# A minibinder for an HK97 gp10 family phage protein

The target is an HK97 gp10 family phage protein from Streptomonospora.

Target sequence: MRNHDRLTPSQQEALLREIGRTLVKAAPRNWDELTLECDALFDFSTTKATAVLDDGSTEQVSTPAEVAVKLGQLRAGMYSPGKGTWYKAVYRVTRPGRFKVHYSYDEEPSFPIPTHDHDFLVDSRVYPRDNDATPDWLRRRLAAALEAEAIAKANGN

Starting binder sequence: QYNFNFGMLKKLFKDLKLKKKAKELRKKFKKEVEKISEEEYKKFIIEIAKEDPELAKDLLKELEE

The predicted pose of the binder on its target:
């Protein structure tokens, strides 16, 4: 029995607008374009935000913690039984306030610190996928994680 | 400018809590915490506590050791 609050398209848009407002507040005043990249699993996620300024230069933007919280809510609310949820999102804001988002369900997320195969098994237990929705790289990580778990149980761990 | 990432810090602490390479992770976790201000560290604890108050309690206890 899963108790995921599935988000309507309107609720998704509201979260994205809140994220955009938060990013704009954190950005330099002379921003022209903001890009937020998110890589996520159930237990952790990372974000990276950059601004293109009105002179064409770029600057890193600190992402407030509530952005990660809202992205987590979005990720959970976009779960579709048998299809999982996305691993990567790219969110862009341009003046005067237009935003666009791209979600990647099949690209392996990239993190600045090492992951364990078990991190993906944890995520896949929360957000299961049918076999035909499981990319090869994920299948390999899950197989390795299940094997490691089975070995640990056989040894009394 | 340092671009602080709460997700990276959260991952380091969760690995430490699971005792995976605890000595190395404890050193790395403390080193990353030293890079941020006390105010930013308080914000990190507060944000963790909003979603996972038990993890926030564990985080506070780990730093006291």
């Amino acid at each position: 029995m899963r108790n995921h609050d599935r988000l309507t398209p309107s609720q998704q848009e509201a979260l994205l607008r809140e994220i955009g407002r938060t990013l704009v507040k954190a950005a330099p005043r002379n921003w022209d374009e903001l890009t937020l990249e998110c890589d996520a699993l159930f237990d952790f996620s990372t974000t990276k935000a950059t601004a293109v300024l009105d002179d064409g230069s770029t600057e890193q933007v600190s992402t407030p913690a509530e952005v990660a919280v809202k992205l987590g809510q979005l990720r959970a609310g976009m779960y579709s039984p048998g299809k999982g949820t996305w691993y990567k999102a790219v969110y862009r804001v341009t003046r005067p306030g237009r935003f666009k988002v791209h979600y990647s369900y099949d690209e392996e997320p990239s993190f600045p610190i090492p992951t364990h195969d078990h991190d993906f098994l944890v995520d896949s237990r929360v957000y299961p996928r049918d076999n035909d929705a499981t990319p090869d790289w994920l299948r390999r990580r899950l197989a390795a994680a299940l094997e490691a778990e089975a070995i640990a149980k056989a040894n009394g761990n | 400018q340092y671009n602080f990432n709460f997700g990276m810090l959260k991952k380091l602490f969760k690995d430490l809590k699971l005792k995976k390479k605890a000595k190395e992770l404890r050193k790395k976790f403390k080193k990353e915490v030293e890079k941020i201000s006390e105010e930013e560290y308080k914000k990190f604890i507060i944000e963790i506590a909003k979603e996972d108050p038990e993890l926030a309690k564990d985080l506070l206890k780990e730093l006291e050791e």

Every structure and binding outcome described here is computed rather than measured.

## The binder's N-terminal loop and helices

The first mutant changes the binder's Asn3 to His, Asn5 to Glu and Lys10 to Glu, and it ranks worse than its parent, the starting design. Positions 3 and 5 lie in the N-terminal loop and position 10 in the first helix. The mutations make this region more acidic, but neither binder can be placed reliably on the target, so contacts cannot explain the difference.

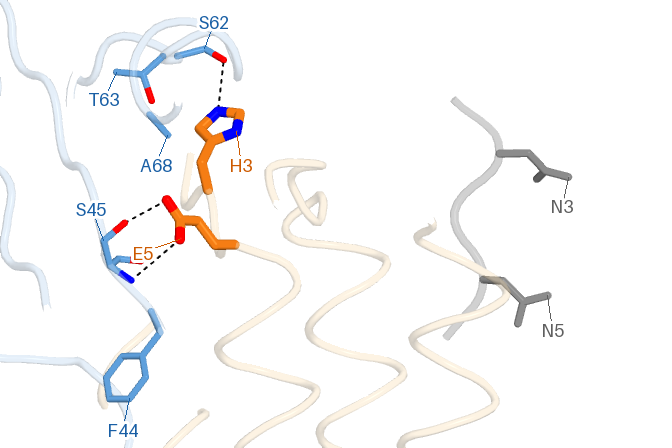
Asn3 to His and Asn5 to Glu near target Phe44, Ser45 and Thr63, with the parent overlaid on the mutant's pose, old side chains in gray, new ones in orange and target residues in blue. Each close-up shows one of several predicted models, with close polar atoms joined by dashes; the text counts only contacts that most of the models share.

With Lys10 to Arg, Lys11 to Thr and Leu12 to Arg, all in the first helix, the modelled interaction gets weaker. Threonine is a poor helix former, and arginine puts a charge in place of a hydrophobic side chain. Either might matter, though the binding mode remains undefined.

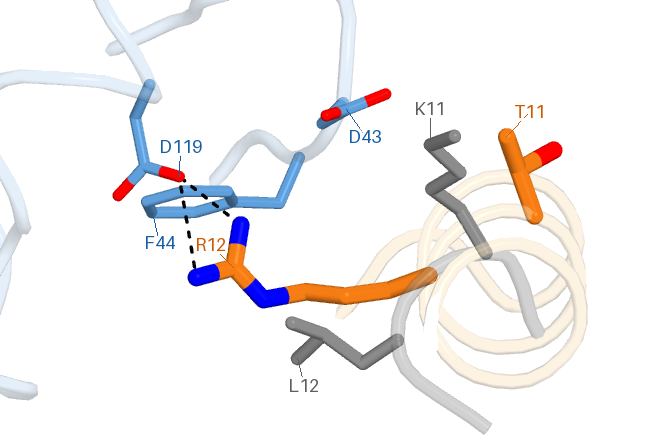
Lys11 to Thr and Leu12 to Arg near target Asp43, Phe44 and Asp119, with the parent overlaid on the mutant's pose.

Combining Asn3 to Thr, Lys10 to Tyr and, in the third helix, Glu51 to Leu is computed to be unfavorable. Trading charged side chains for more hydrophobic ones does not give the binder a definite place on the target.

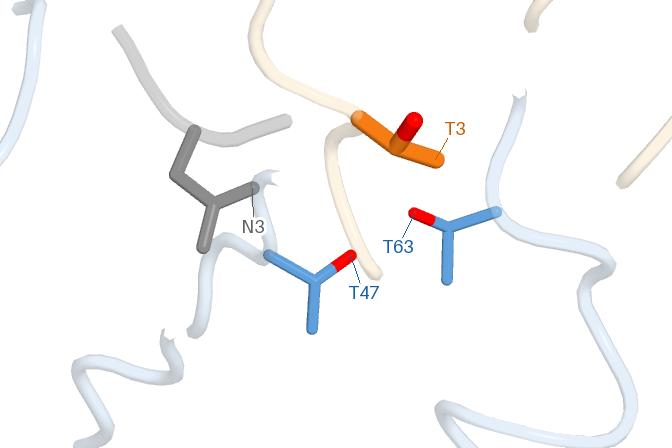
Asn3 to Thr beside target Thr47 and Thr63, with the parent overlaid on the mutant's pose.

Asn5 to Ser together with Lys11 to Tyr ranks worse. The loop gets a smaller polar residue and the helix an aromatic one, but the pose is still too uncertain to say what either touches. The starting design remains the parent.

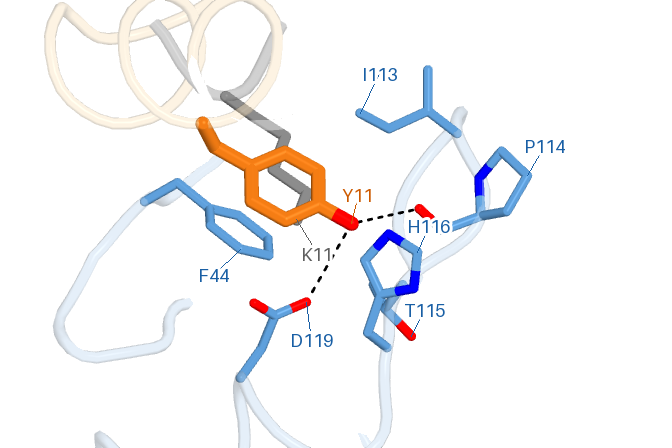
Lys11 to Tyr among target Phe44, Ile113, His116 and Asp119.

Asn5 to Ser, Lys20 to Pro and Glu40 to Asp are together predicted to stabilize the complex, and this mutant becomes the parent. A defined binding mode now appears. The binder's Ser5 pairs backbone to backbone with Ser45, in a strand of the target, and its side chain also hydrogen bonds to that residue's backbone. A short hydroxyl side chain suits such close quarters. Asp40, in the binder's third helix, rests against target Ala65, while Pro20 sits in a loop without lasting target contact. Serine did not settle the pose in the preceding mutant, so the gain belongs to the combination.

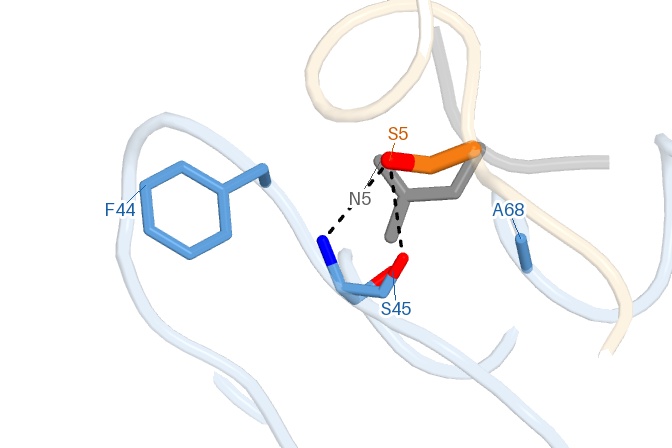
Asn5 to Ser near target Phe44, Ser45 and Ala68, with the parent overlaid on the mutant's pose.

## The loop along the target's strand

Predicted affinity decreases sharply with Gln1 to Glu, Phe4 to Tyr and Gly7 to Leu. In the parent, Gln1 lies against target Gln60, Phe4 nestles against target Thr46 and Pro112, and Gly7, in the first helix, just grazes target Asp43 and Phe44. The mutant has no dependable pose. A hydroxyl added to a packed ring, or a leucine where glycine allowed a close approach, could crowd the interface, but the effects cannot be separated.

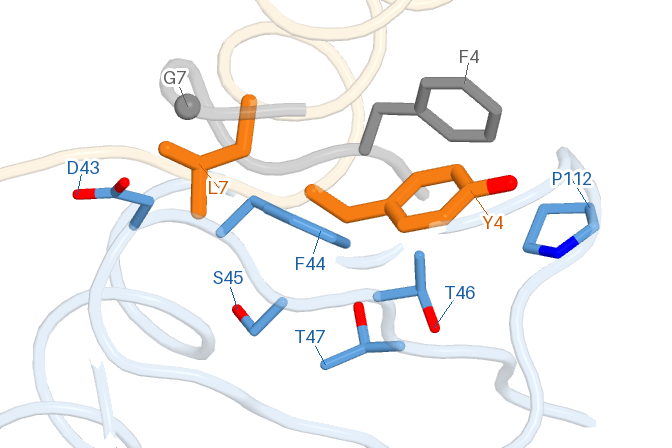
Phe4 to Tyr and Gly7 to Leu beside target Asp43, Phe44, Thr46 and Pro112.

The next mutant carries Tyr2 to Asn, Ser5 to Ile and Lys28 to Phe, and it ranks far worse. The parent's Tyr2 lies against target Lys48 and Pro112, whose hydrocarbon surfaces suit an aromatic ring, and Lys28, in the second helix, brushes target Ile113. Asparagine offers little of the ring's surface, and isoleucine cannot make serine's side-chain hydrogen bond to target Ser45. Both losses may help explain why the binding mode dissolves.

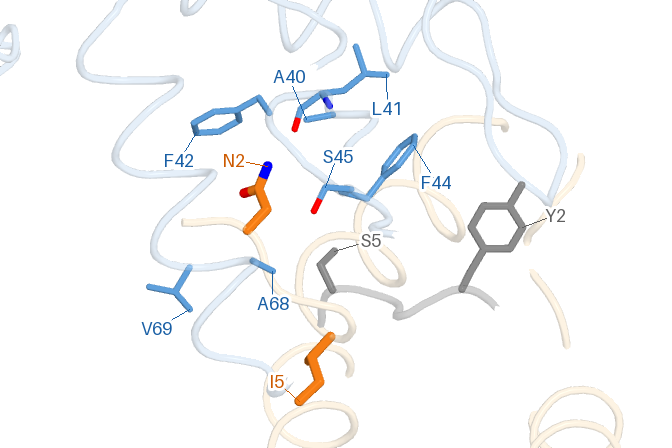
Tyr2 to Asn and Ser5 to Ile, with the mutant overlaid on the parent's pose and target Phe42, Phe44, Ser45 and Ala68 drawn.

Gln1 to Gly, Asn3 to Met and Lys28 to Leu are computed to be strongly unfavorable. The parent's Asn3 pairs its backbone with target Thr47 and hydrogen bonds to target Thr63. Methionine gives up that polar side chain, glycine removes the side chain that met target Gln60, and leucine alters the light contact with target Ile113. With the mutant's placement uncertain, none can be singled out.

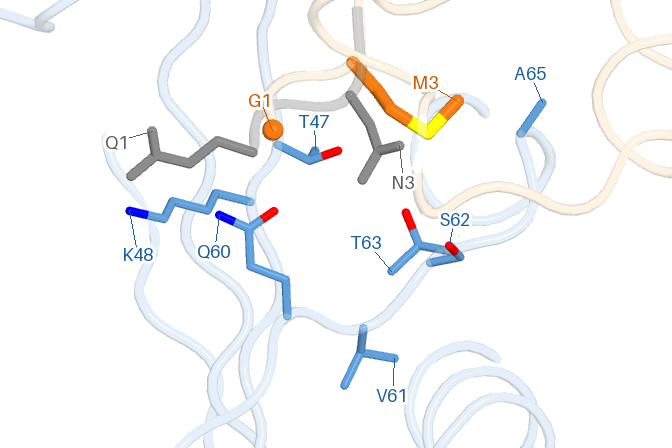
Asn3 to Met and Gln1 to Gly near target Thr47, Gln60 and Thr63.

The modelled interaction gets much weaker with Phe4 to Lys and Leu12 to Ile, and the pose is again lost. Lysine brings a charge to the place where the ring covered target Thr46 and Pro112, which is probably costly. Even the conservative mutation may contribute: Leu12 leans on target Ile113, and isoleucine branches closer to the helix backbone.

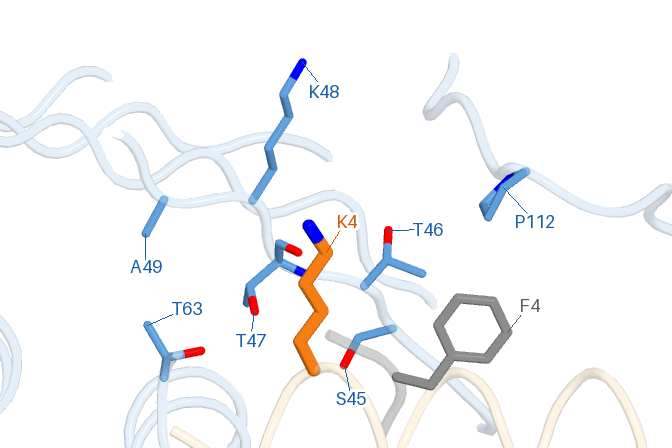
Phe4 to Lys near target Thr46, Lys48 and Pro112, with the mutant overlaid on the parent's pose.

With Asn3 to Phe, Lys31 to Glu and Tyr41 to Leu, predicted affinity increases, and all three mutations are carried forward. Phe3 keeps the backbone pairing with target Thr47 but loses the hydrogen bond to target Thr63, so that bond is evidently dispensable. Positions 31 and 41, in the second and third helices, make no sustained target contact before or after. The contacts do not account for the gain.

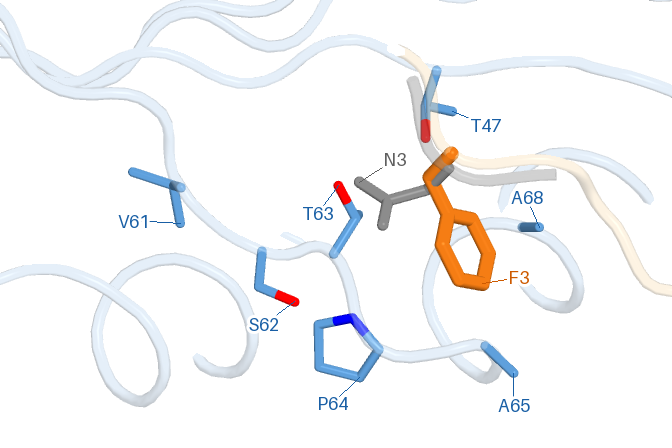
Asn3 to Phe beside target Thr47, Thr63, Pro64 and Ala65.

## The first helix and the loop that leads into it

Lys11 to Tyr with Leu16 to Met ranks better and supplies the new parent. Lys11 lay against target Phe44 and formed a salt bridge with target Asp119. Tyr11 keeps the Phe44 contact, extends it to target Ile113, Thr115 and Asp119, and hydrogen bonds to Asp119 and the backbone of target His116. A ring tipped with a hydroxyl suits this mixed hydrophobic and polar patch. Position 16 stays clear of the target, making tyrosine the likelier source of the gain, although it is not tested alone. Ser5 and Tyr11 ranked worse as a pair in the starting design, so their value appears to depend on the rest of the binder.

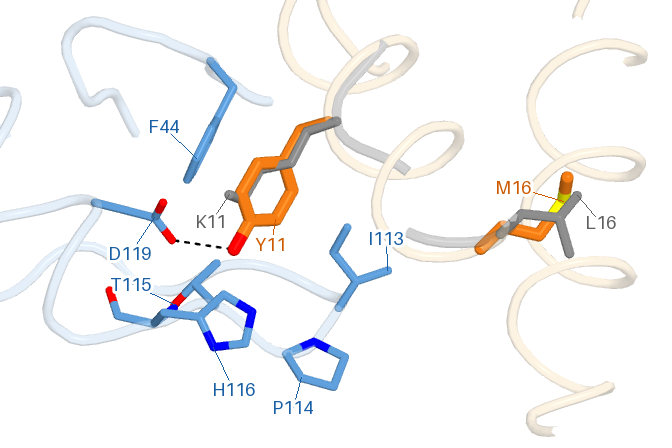
Lys11 to Tyr and Leu16 to Met, with target Phe44, Ile113, Thr115, His116 and Asp119.

Phe3 to Gln and Tyr11 to Trp are predicted to destabilize the complex severely, leaving no reliable pose. In the current parent, the Phe3 ring has settled against target Thr63, Pro64 and Ala65, a surface that glutamine would cover less well. Tryptophan is bulkier than tyrosine and lacks its hydroxyl, so it may fit poorly beside target His116 and Asp119.

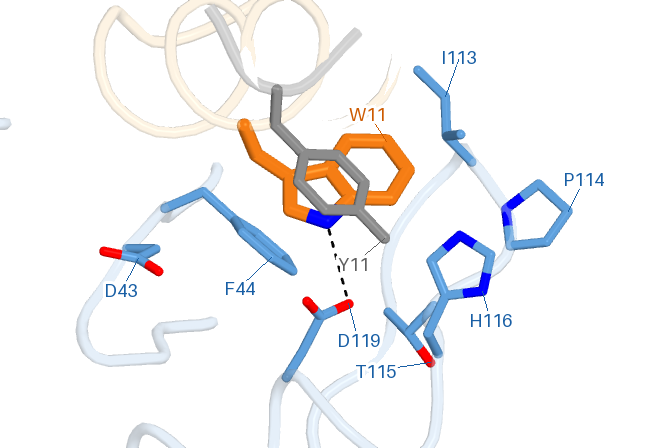
Tyr11 to Trp among target Phe44, Ile113, His116 and Asp119.

A mutant with Gln1 to Met, Ser5 to Ile and Tyr11 to Lys ranks far worse. It alters the contacts with target Gln60, Ser45 and the patch around Asp119 all at once, and its binding mode is unresolved. Lys11 was compatible with a defined pose in earlier parents, whereas both mutants with Ile5 lack one. This casts suspicion on a branched, nonpolar side chain against the target's strand.

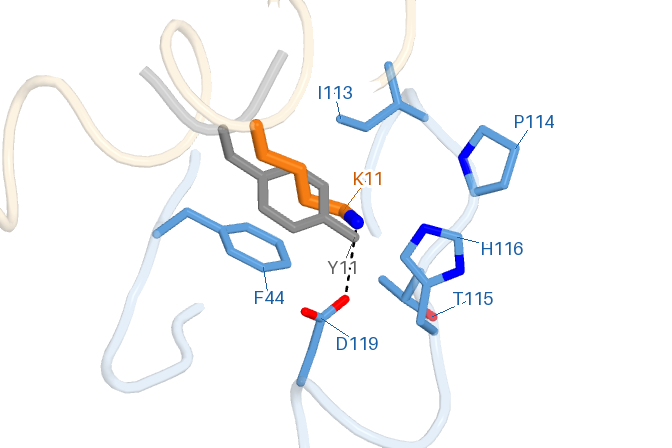
Tyr11 to Lys near target Phe44, Pro114 and Asp119.

Ser5 to Asn with Asp40 to Asn is computed to be highly unfavorable. The parent's Asp40 now hydrogen bonds to the backbone of target Ala65 as well as resting against it. Asparagine is similar in shape but is a weaker hydrogen-bond acceptor than a carboxylate. Position 5 simultaneously grows larger beside target Ser45, and the loss of the pose could reflect either mutation or both.

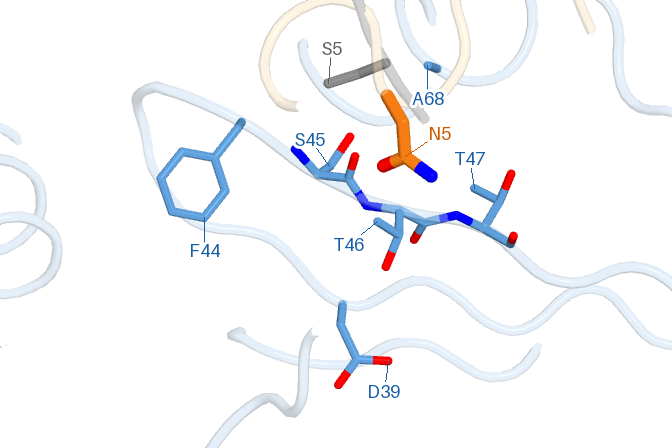
Ser5 to Asn near target Phe44, Ser45 and Thr46, with the mutant overlaid on the parent's pose.

## The rim near target His116 and the binder's N-terminus

Predicted affinity decreases greatly with Tyr11 to His and Leu12 to Gln. His11 only skims target Ile113, Pro114 and His116, without tyrosine's hydrogen bonds or its contact with target Phe44. Gln12 no longer holds against target Ile113 as leucine did. The shorter ring and the polar neighbor seem to leave the first helix with little grip.

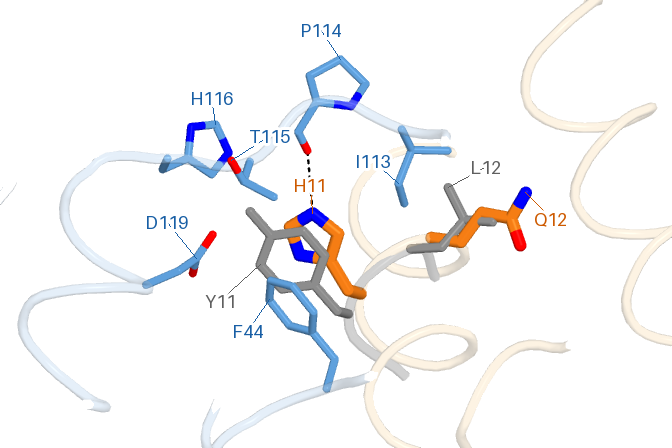
Tyr11 to His and Leu12 to Gln near target Phe44, Ile113, Pro114 and His116.

Returning three positions to their starting residues, by Phe3 to Asn, Ser5 to Asn and Tyr11 to Lys, makes the modelled interaction weaker. The pose survives, and both asparagines keep their backbone pairing with the target's strand. Asn3 hydrogen bonds to the backbone of target Thr63 in place of the ring's packing, and Asn5 adds a hydrogen bond to target Ser45 and contact with Phe44. Lys11 meets target Phe44 and Ile113, bonds to the Pro114 backbone and restores the Asp119 salt bridge. Meanwhile, the binder's Phe4 slips away from target Ile113.

These polar contacts apparently do not repay the lost aromatic packing. Since Asn5 can be accommodated here, Asp40 to Asn becomes the stronger suspect in the earlier mutant that combined them.

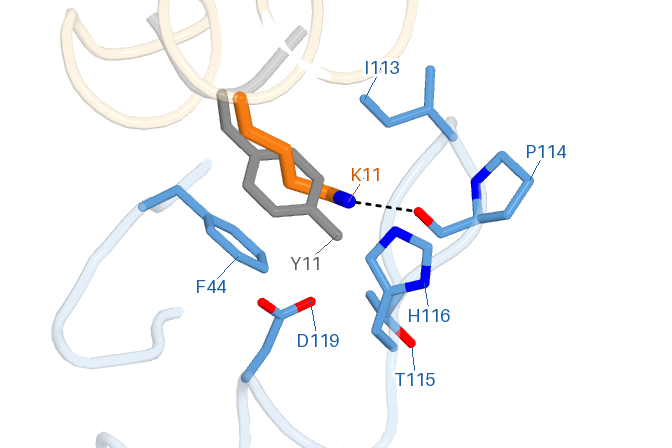
Tyr11 to Lys with target Phe44, Ile113, Pro114 and Asp119.

Gln1 to Asp, Asp15 to Leu and Leu18 to Ala together rank better and are retained. Where Gln1 simply lay against target Gln60, Asp1 makes a hydrogen bond to it through the binder's backbone. In the first helix, Leu15 lightly touches target Pro114 and His116, while Asp15 reached only His116. Position 18 has no persistent target contact in either form. These modest differences at the rim do not reveal which mutation matters.

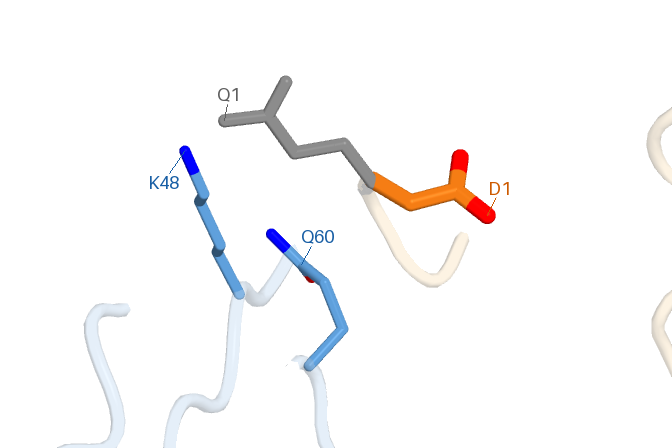
Gln1 to Asp beside target Lys48 and Gln60.

## The complex as a whole

This last mutant is the best design overall. It ranks far better than the start and has a confidently predicted interface.

Final binder sequence: DYFFSFGMLKYLFKLMKAKPKAKELRKKFKEEVEKISEEDLKKFIIEIAKEDPELAKDLLKELEE

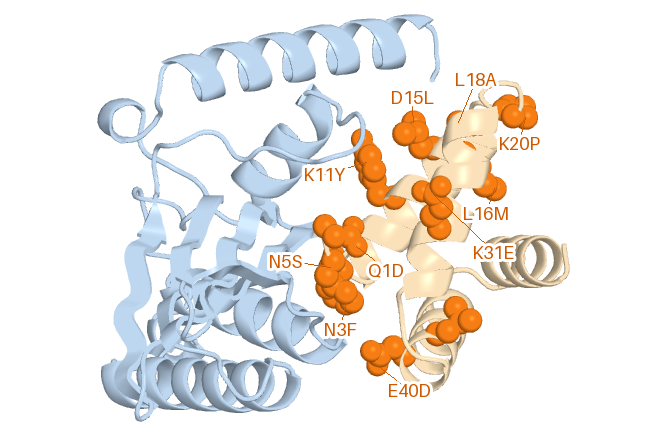
The final complex, with the target in pale blue, the binder in pale orange and side chains that differ from the start as orange spheres.

## What the target asks of a binder

The predictions favor an extended N-terminal segment whose backbone pairs with target Thr47 and Ser45 through binder positions 3 and 5. They favor a small hydroxyl side chain at position 5 and aromatic rings before it: Tyr2 against target Lys48 and Pro112, Phe3 against Pro64 and Ala65, and Phe4 against Thr46, Pro112 and Ile113.

In the first helix, the favored residue at position 11 is tyrosine, which covers target Phe44 and Ile113 while hydrogen bonding to His116 and Asp119. Hydrophobic side chains support it, with Leu12 on target Ile113 and the never-mutated Met8 against target Phe44, Thr46, Phe111 and Ile113. Binder Phe6 and Asp40 both meet target Ala65, and the aspartate's hydrogen bond to that backbone appears worth keeping.

The predictions disfavor mutants with a charge or added hydroxyl at position 4, isoleucine at 5, leucine in place of Gly7, tryptophan or histidine at 11, a polar residue at 12, or asparagine at 2 or 40. Each was tested alongside other mutations, so these cautions remain inferences.